Student: How does a binder grip a surface where greasy side chains sit among charged and polar ones, so that burying one kind risks stranding the other? That is the problem on this glutaredoxin domain-containing protein from the fungal group leotiomyceta.

The target sequence is: MGSSLSTPKNDPQVEAHIQRLVAENPVIAFTKVTCPYCASTKLILKQKRVQHVCIDVDITSGGSALHHTLKQMTGQRTVPCIFINGQRIGGNSELRALKKSGELDKMLESVPRTADHVG

The starting nanobody is: QVQLVESGGGLVQAGGSLKVSCAASGRTISNFLLAWFRQAPGKEREFVSGINDKGSTYYADSVKGRFTISRDNTKNTVSLQMDSLKPEDTAVYYCAAALSIFVTNFDAESFLYWGQGTQVTVSS

Predicted complex (target, then binder):
Amino acid sequence: MGSSLSTPKNDPQVEAHIQRLVAENPVIAFTKVTCPYCASTKLILKQKRVQHVCIDVDITSGGSALHHTLKQMTGQRTVPCIFINGQRIGGNSELRALKKSGELDKMLESVPRTADHVG
Amino acid sequence: QVQLVESGGGLVQAGGSLKVSCAASGRTISNFLLAWFRQAPGKEREFVSGINDKGSTYYADSVKGRFTISRDNTKNTVSLQMDSLKPEDTAVYYCAAALSIFVTNFDAESFLYWGQGTQVTVSS
């Protein structure tokens, strides 16, 4: 009921944009350049050598509105906010736990590798 | 880029059965809320049936007991088995998808991806 209903602060276009970003990028993290936990997340994803997108909401045009809307849609106030295959993983600590357990590699099996794209 | 393509529409006599299917490409749909909507001439698009990422199914009152939705995540498809068809079921049937993490209702405006539709015509 909650986050998908229009409110004065939730622009439907921003909500659709976030949904599109998550749906079309098998690995995506919403991050800030000023956040040490985001740096850790970026390193983990780079070391897995999978295609991924990191959107730095503190420097991206429209990033403040995007982050505000993301918080409303997810209930997560903090960065990084990480999605894999359309599921919210949470933040850096959750990503690290998945890596440690081996579950991260299983989740990433279907994700294209970075070595396959020279674009 | 998720693309949805419906198939299986056609002409069927009242009381008959028809199965429409929707194939997705571009991404696996295992984490998607999937739905069928329909639109008859001169009417607004309406919800028919949905199935969430956990397999829970939902039906409009007008089709409950007659239609069965199913999904096959390995084939990246969602299907709608339509039994005991009536002339009022005549419509273009649309497959739609939204991320289940973000969308929990069947308001058409909340669905991100839509197919082109397939015509189902039920003759008396």

Tutor: Every structure and every change in binding here comes from computational prediction, with nothing measured at the bench. Numbering is sequential along each chain, without an antibody scheme.

The target offers a hydrophobic patch of Ile18, Val22, Met73 and Phe83, bordered by Gln19, Arg20, Glu24, Gln87 and Arg88. The binder reaches it mainly through CDR3, with CDR1 at the edge. Each variant is compared with the running best, initially the starting design.

Student: What does Y113R do?

Tutor: It is computed to be unfavorable. The binder's Tyr113, in CDR3, rests against the target's Ala23 and Glu24 and hydrogen-bonds to the latter. Arginine might seem a natural partner for glutamate, but the variant cannot be placed reliably on the target. Perhaps a flexible charged chain is a poor substitute for the flat ring.

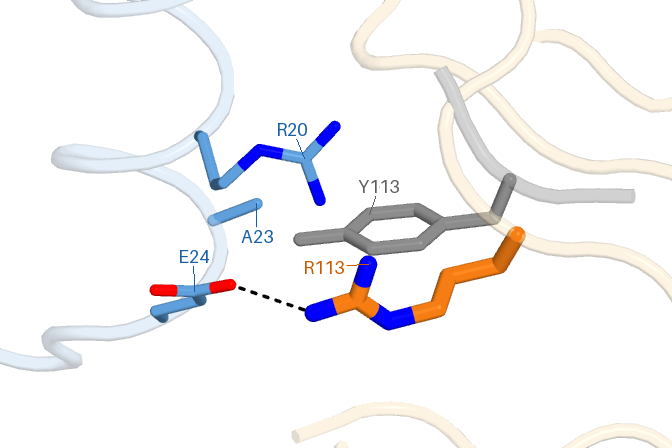
Y113R is shown near Arg20, Ala23 and Glu24, with the old side chain gray, the new one orange and target residues blue. Only one of the repeated predictions is pictured each time, with dashes for its possible hydrogen bonds; the discussion ignores those that don't recur across predictions.

Student: And R27Y/L99Y/L112Y/Y113V?

Tutor: That set is computed to be strongly unfavorable. Beforehand, Arg27 in CDR1 hydrogen-bonds to the backbone of the target's Glu24. In CDR3, Leu99 touches the target's Gln19, Val22 and Ala23, Leu112 meets Gln19 and Arg20, and Tyr113 sits alongside. Afterward, no dependable binding mode emerges. The new rings may crowd the helix, but no single mutation can be blamed.

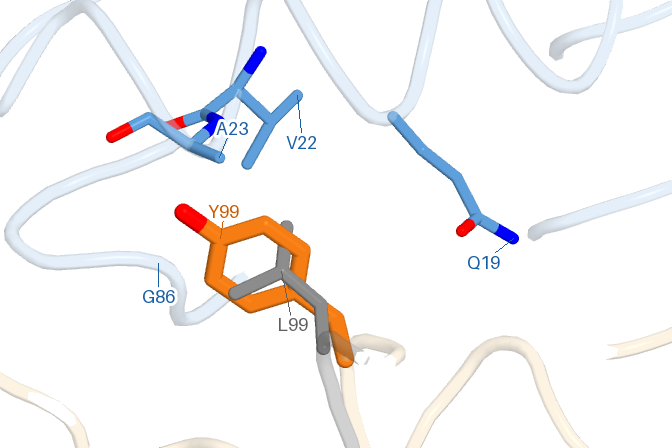
L99Y is shown with the target's Gln19, Val22, Ala23 and Gly86.

Student: What about D53N, in CDR2?

Tutor: This one is computed to be favorable, and becomes the running best. Aspartate and asparagine both only graze the target's Gln87, while the binder's Tyr113 loses its packing against Glu24 but keeps the hydrogen bond. Removing a negative charge may help, though the contacts don't explain the gain.

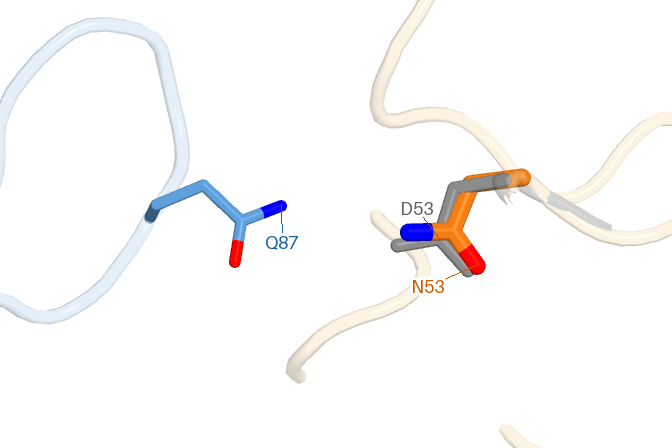
D53N is shown beside the target's Gln87.

Student: How does F106L fare?

Tutor: It is computed to be very unfavorable. Neither side chain at this CDR3 position keeps in touch with the target, so the cause is unclear. The phenylalanine may brace the loop from within the nanobody.

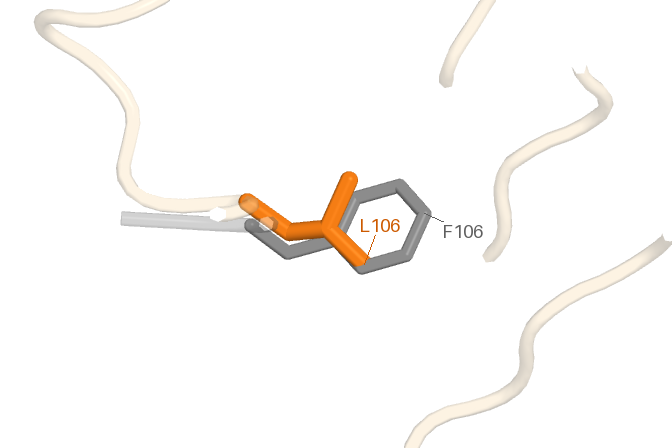
F106L is shown, with no target residue close enough to draw.

Student: What happens with Y113V alone?

Tutor: By itself, it is computed to be strongly unfavorable. Tyrosine covers the target's Ala23 and bonds to Glu24, whereas with valine the placement of the binder becomes uncertain. Since arginine also does poorly, I infer that the ring's shape matters here.

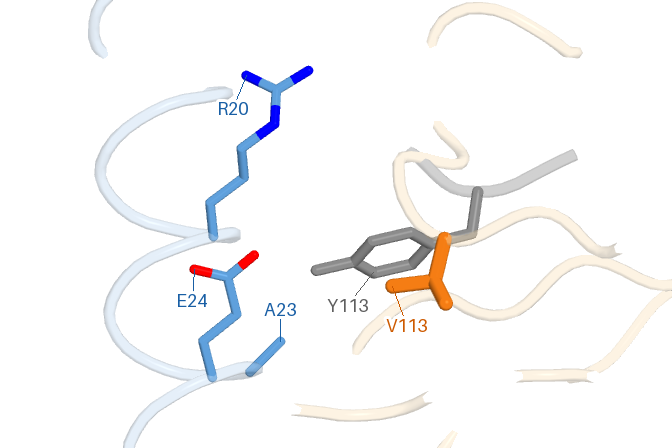
Y113V is shown near the target's Arg20, Ala23 and Glu24.

Student: What of I101D/F102L/V103L/D107E, all in CDR3?

Tutor: Together they are computed to be favorable, and all four enter the running best. The binder's Ile101 lies against the target's Phe83, Gln87 and Arg88; Asp101 keeps only Arg88, but adds a hydrogen bond to its backbone. Leu102 retains the phenylalanine's contacts with the target's Gln19, Val22, Met73 and Phe83, and also reaches Ile18. Position 103 gives up a faint touch on Gln19, and position 107 has no lasting contact either way.

The binder also shifts. Its Leu99 now meets the target's Gly86 and its Thr104 meets Met73, while hydrogen bonds from its Asn31 to Gln87 and its Tyr113 to Glu24 disappear. This variant alone cannot apportion the credit.

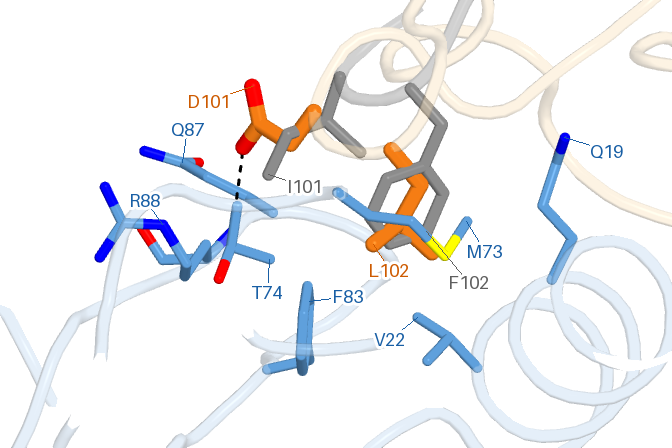
F102L and I101D are shown among the target's Gln19, Val22, Met73, Phe83, Gln87 and Arg88.

Student: What is the result of L102G?

Tutor: Glycine is computed to be highly unfavorable. The binder's Leu102 nestles among the target's Ile18, Gln19, Val22, Met73 and Phe83, and without it the complex has no trustworthy arrangement. Losing the side chain probably leaves the patch uncovered and loosens the loop.

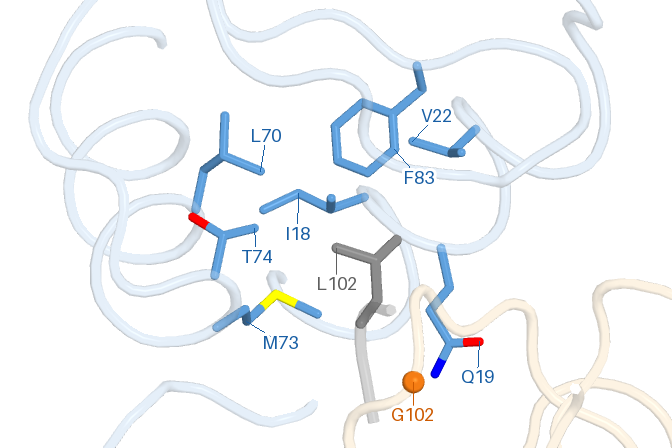
L102G, overlaid on the earlier design's pose, is shown with the target's Ile18, Gln19, Val22, Met73 and Phe83.

Student: And N105S?

Tutor: It is computed to be about neutral, so Asn105 stays. Neither residue engages the target consistently, and this CDR3 position seems to tolerate one small polar side chain in place of another.

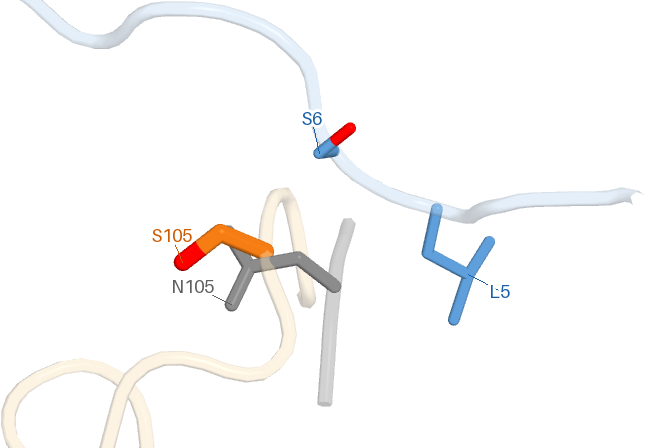
N105S is shown with the target's Leu5 and Ser6.

Student: How about N31R/L102I/T104D/Y113F?

Tutor: The combination is computed to be strongly unfavorable. In the running best, Asn31 of CDR1 hydrogen-bonds to the backbone of the target's Asn85, Leu102 fills the hydrophobic patch, and Thr104 and Tyr113 touch the target's Met73 and Ala23, respectively. The variant has no reliably predicted orientation. Isoleucine's earlier branch or a charge beside Met73 could be costly, but the four effects cannot be separated.

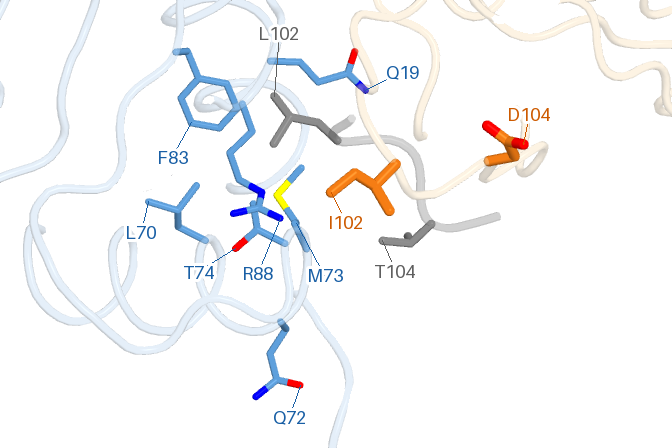
L102I and T104D, overlaid on the earlier design's pose, are shown near the target's Gln19, Gln72, Met73, Phe83 and Arg88.

Student: What does D101I do, restoring the original residue?

Tutor: Reverting is computed to be very unfavorable. Isoleucine still touches the target's Arg88 but loses the hydrogen bond to its backbone, and the return of the bond between the binder's Asn31 and the target's Gln87 does not compensate. This isolates the value of Asp101 in the current loop. Its carboxylate can accept a backbone hydrogen bond and probably suits the nearby positive charge, neither of which a hydrocarbon can do.

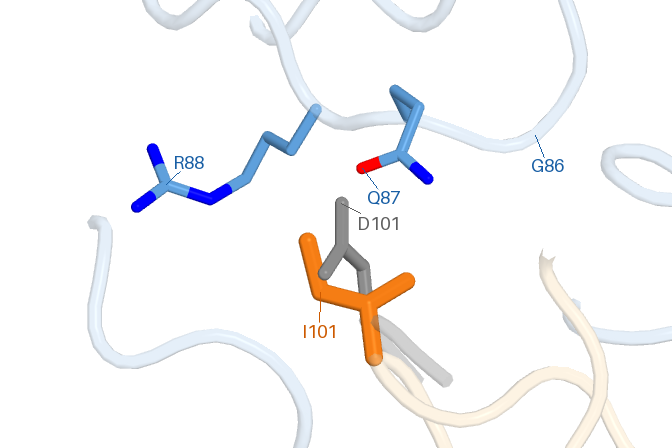
D101I is shown beside the target's Gly86, Gln87 and Arg88.

Student: And L102M?

Tutor: Methionine, too, is computed to be strongly unfavorable. It keeps the target's Gln19, Val22, Met73 and Phe83 but misses Ile18. The binder's Asp101 also loses its hold on Arg88, and its Leu99 leaves Gly86. Hydrophobicity alone seems insufficient: leucine's branched shape may seat the loop so that its neighbors can make their contacts.

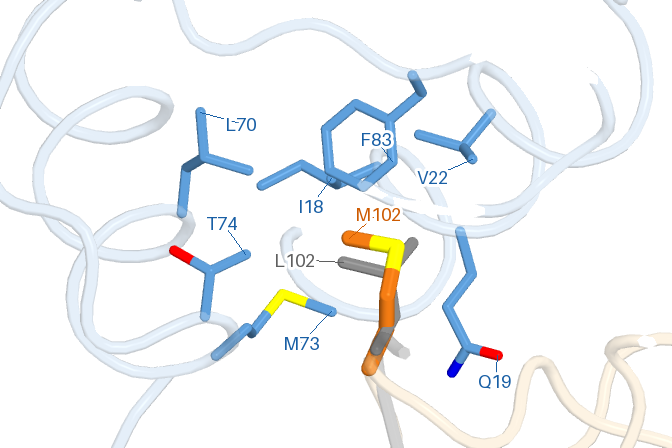
L102M is shown among the target's Ile18, Gln19, Val22, Met73 and Phe83.

Student: What about F32L, in CDR1?

Tutor: It is computed to be unfavorable by a wide margin. The binder's Phe32 only brushes the target's Ala23, yet with leucine the docking becomes uncertain. So faint a contact hardly explains this; the ring may support the binding loops.

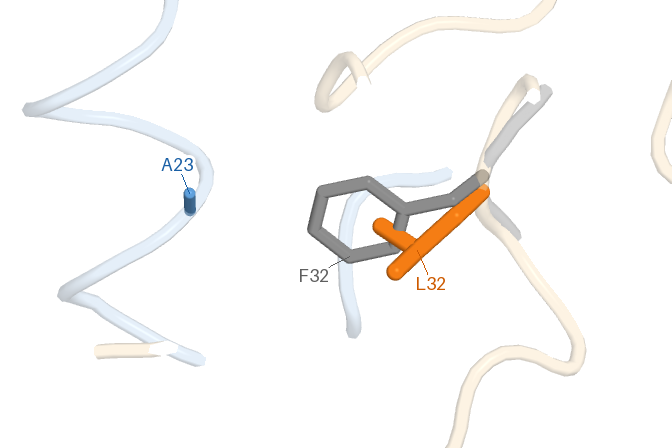
F32L, overlaid on the earlier design's pose, is shown near the target's Ala23.

Student: And L33F, next door?

Tutor: That mutation is computed to be favorable and joins the running best. Neither residue has a persistent target contact, and the binder's Leu99 even loses its packing against the target's Gln19. The larger ring might buttress CDR3, but the contacts offer no explanation.

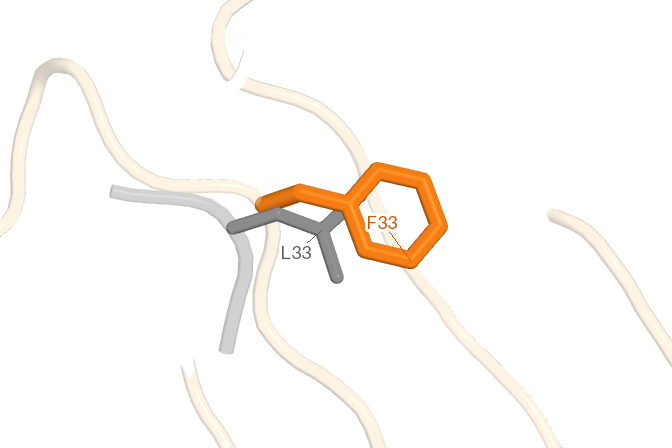
L33F is shown, with no target residue near enough to appear.

Student: How does L112Q turn out?

Tutor: Glutamine is computed to be highly unfavorable. The binder's Leu112 lies along the target's Gln19 and Arg20, and the variant yields no credible docked structure. Those polar residues have hydrocarbon stems, which leucine probably covers better than an amide can.

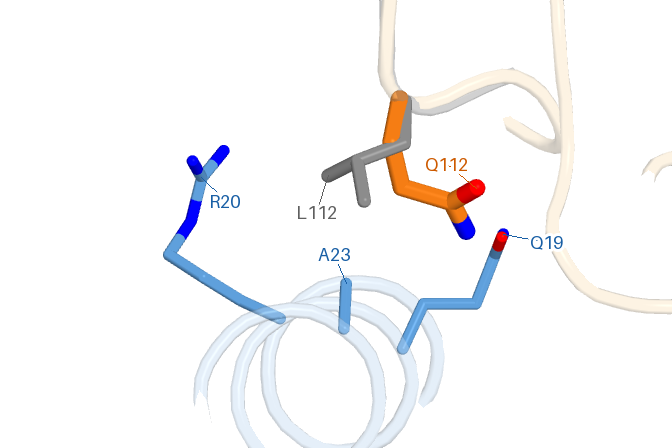
L112Q, overlaid on the earlier design's pose, is shown with the target's Gln19, Arg20 and Ala23.

Student: And T104H?

Tutor: It is computed to be unfavorable. In the running best, Thr104 hydrogen-bonds to the target's Glu15 and touches Met73. Histidine keeps both and adds a hydrogen bond to Asn10, so the contacts don't explain the loss. An extra bond may not repay the cost of accommodating a bulkier ring.

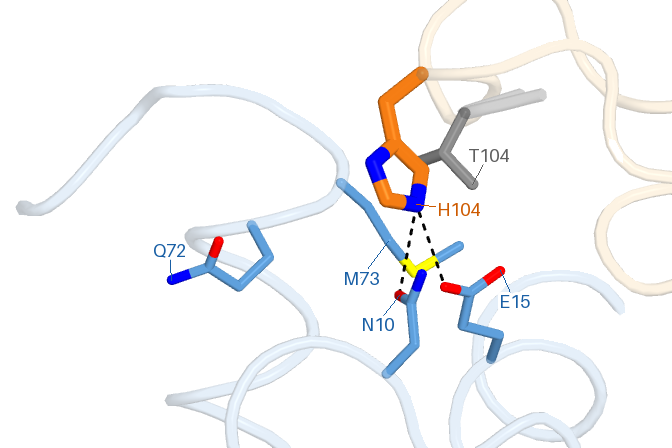
T104H is shown with the target's Asn10, Glu15, Gln72 and Met73.

Student: Which design comes out best overall?

Tutor: The one carrying L33F/D53N/I101D/F102L/V103L/D107E, whose interface is confidently modelled and whose predicted binding is far better than the start's.

Its sequence is: QVQLVESGGGLVQAGGSLKVSCAASGRTISNFFLAWFRQAPGKEREFVSGINNKGSTYYADSVKGRFTISRDNTKNTVSLQMDSLKPEDTAVYYCAAALSDLLTNFEAESFLYWGQGTQVTVSS

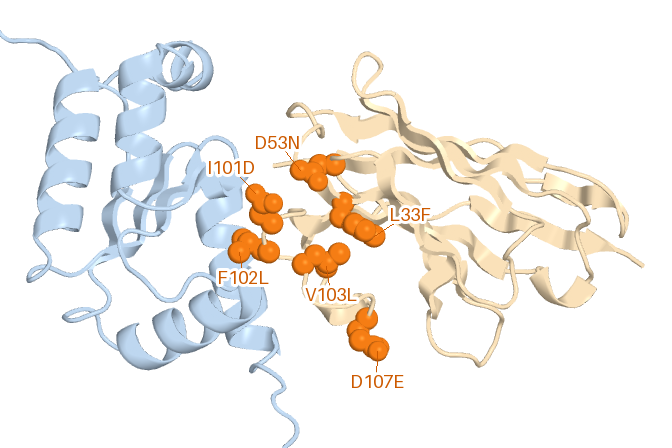
The final complex is shown with the target pale blue, the binder pale orange and side chains that differ from the start as orange spheres.

Student: So what does this target want from a binder?

Tutor: The predictions favor a well-fitted hydrophobic center with polar partners around it. That means leucine at binder position 102 for the target's Ile18, Val22, Met73 and Phe83, aspartate at 101 for Arg88, and leucine at 112 along Gln19 and Arg20. Threonine at 104 is preferred to histidine beside Glu15. In the final model, the binder's Leu99 also covers the target's Val22, Ala23 and Gly86, while its Arg27 and Asn31 bond to the target's backbone.

The predictions also favor asparagine at binder position 53 and aromatic rings at 32, 33, 106 and 113, even where direct contact is scant. They argue against replacing those rings with aliphatic side chains, putting glycine or methionine at 102, placing isoleucine at 101 in this loop, or swapping Leu112 for polar glutamine.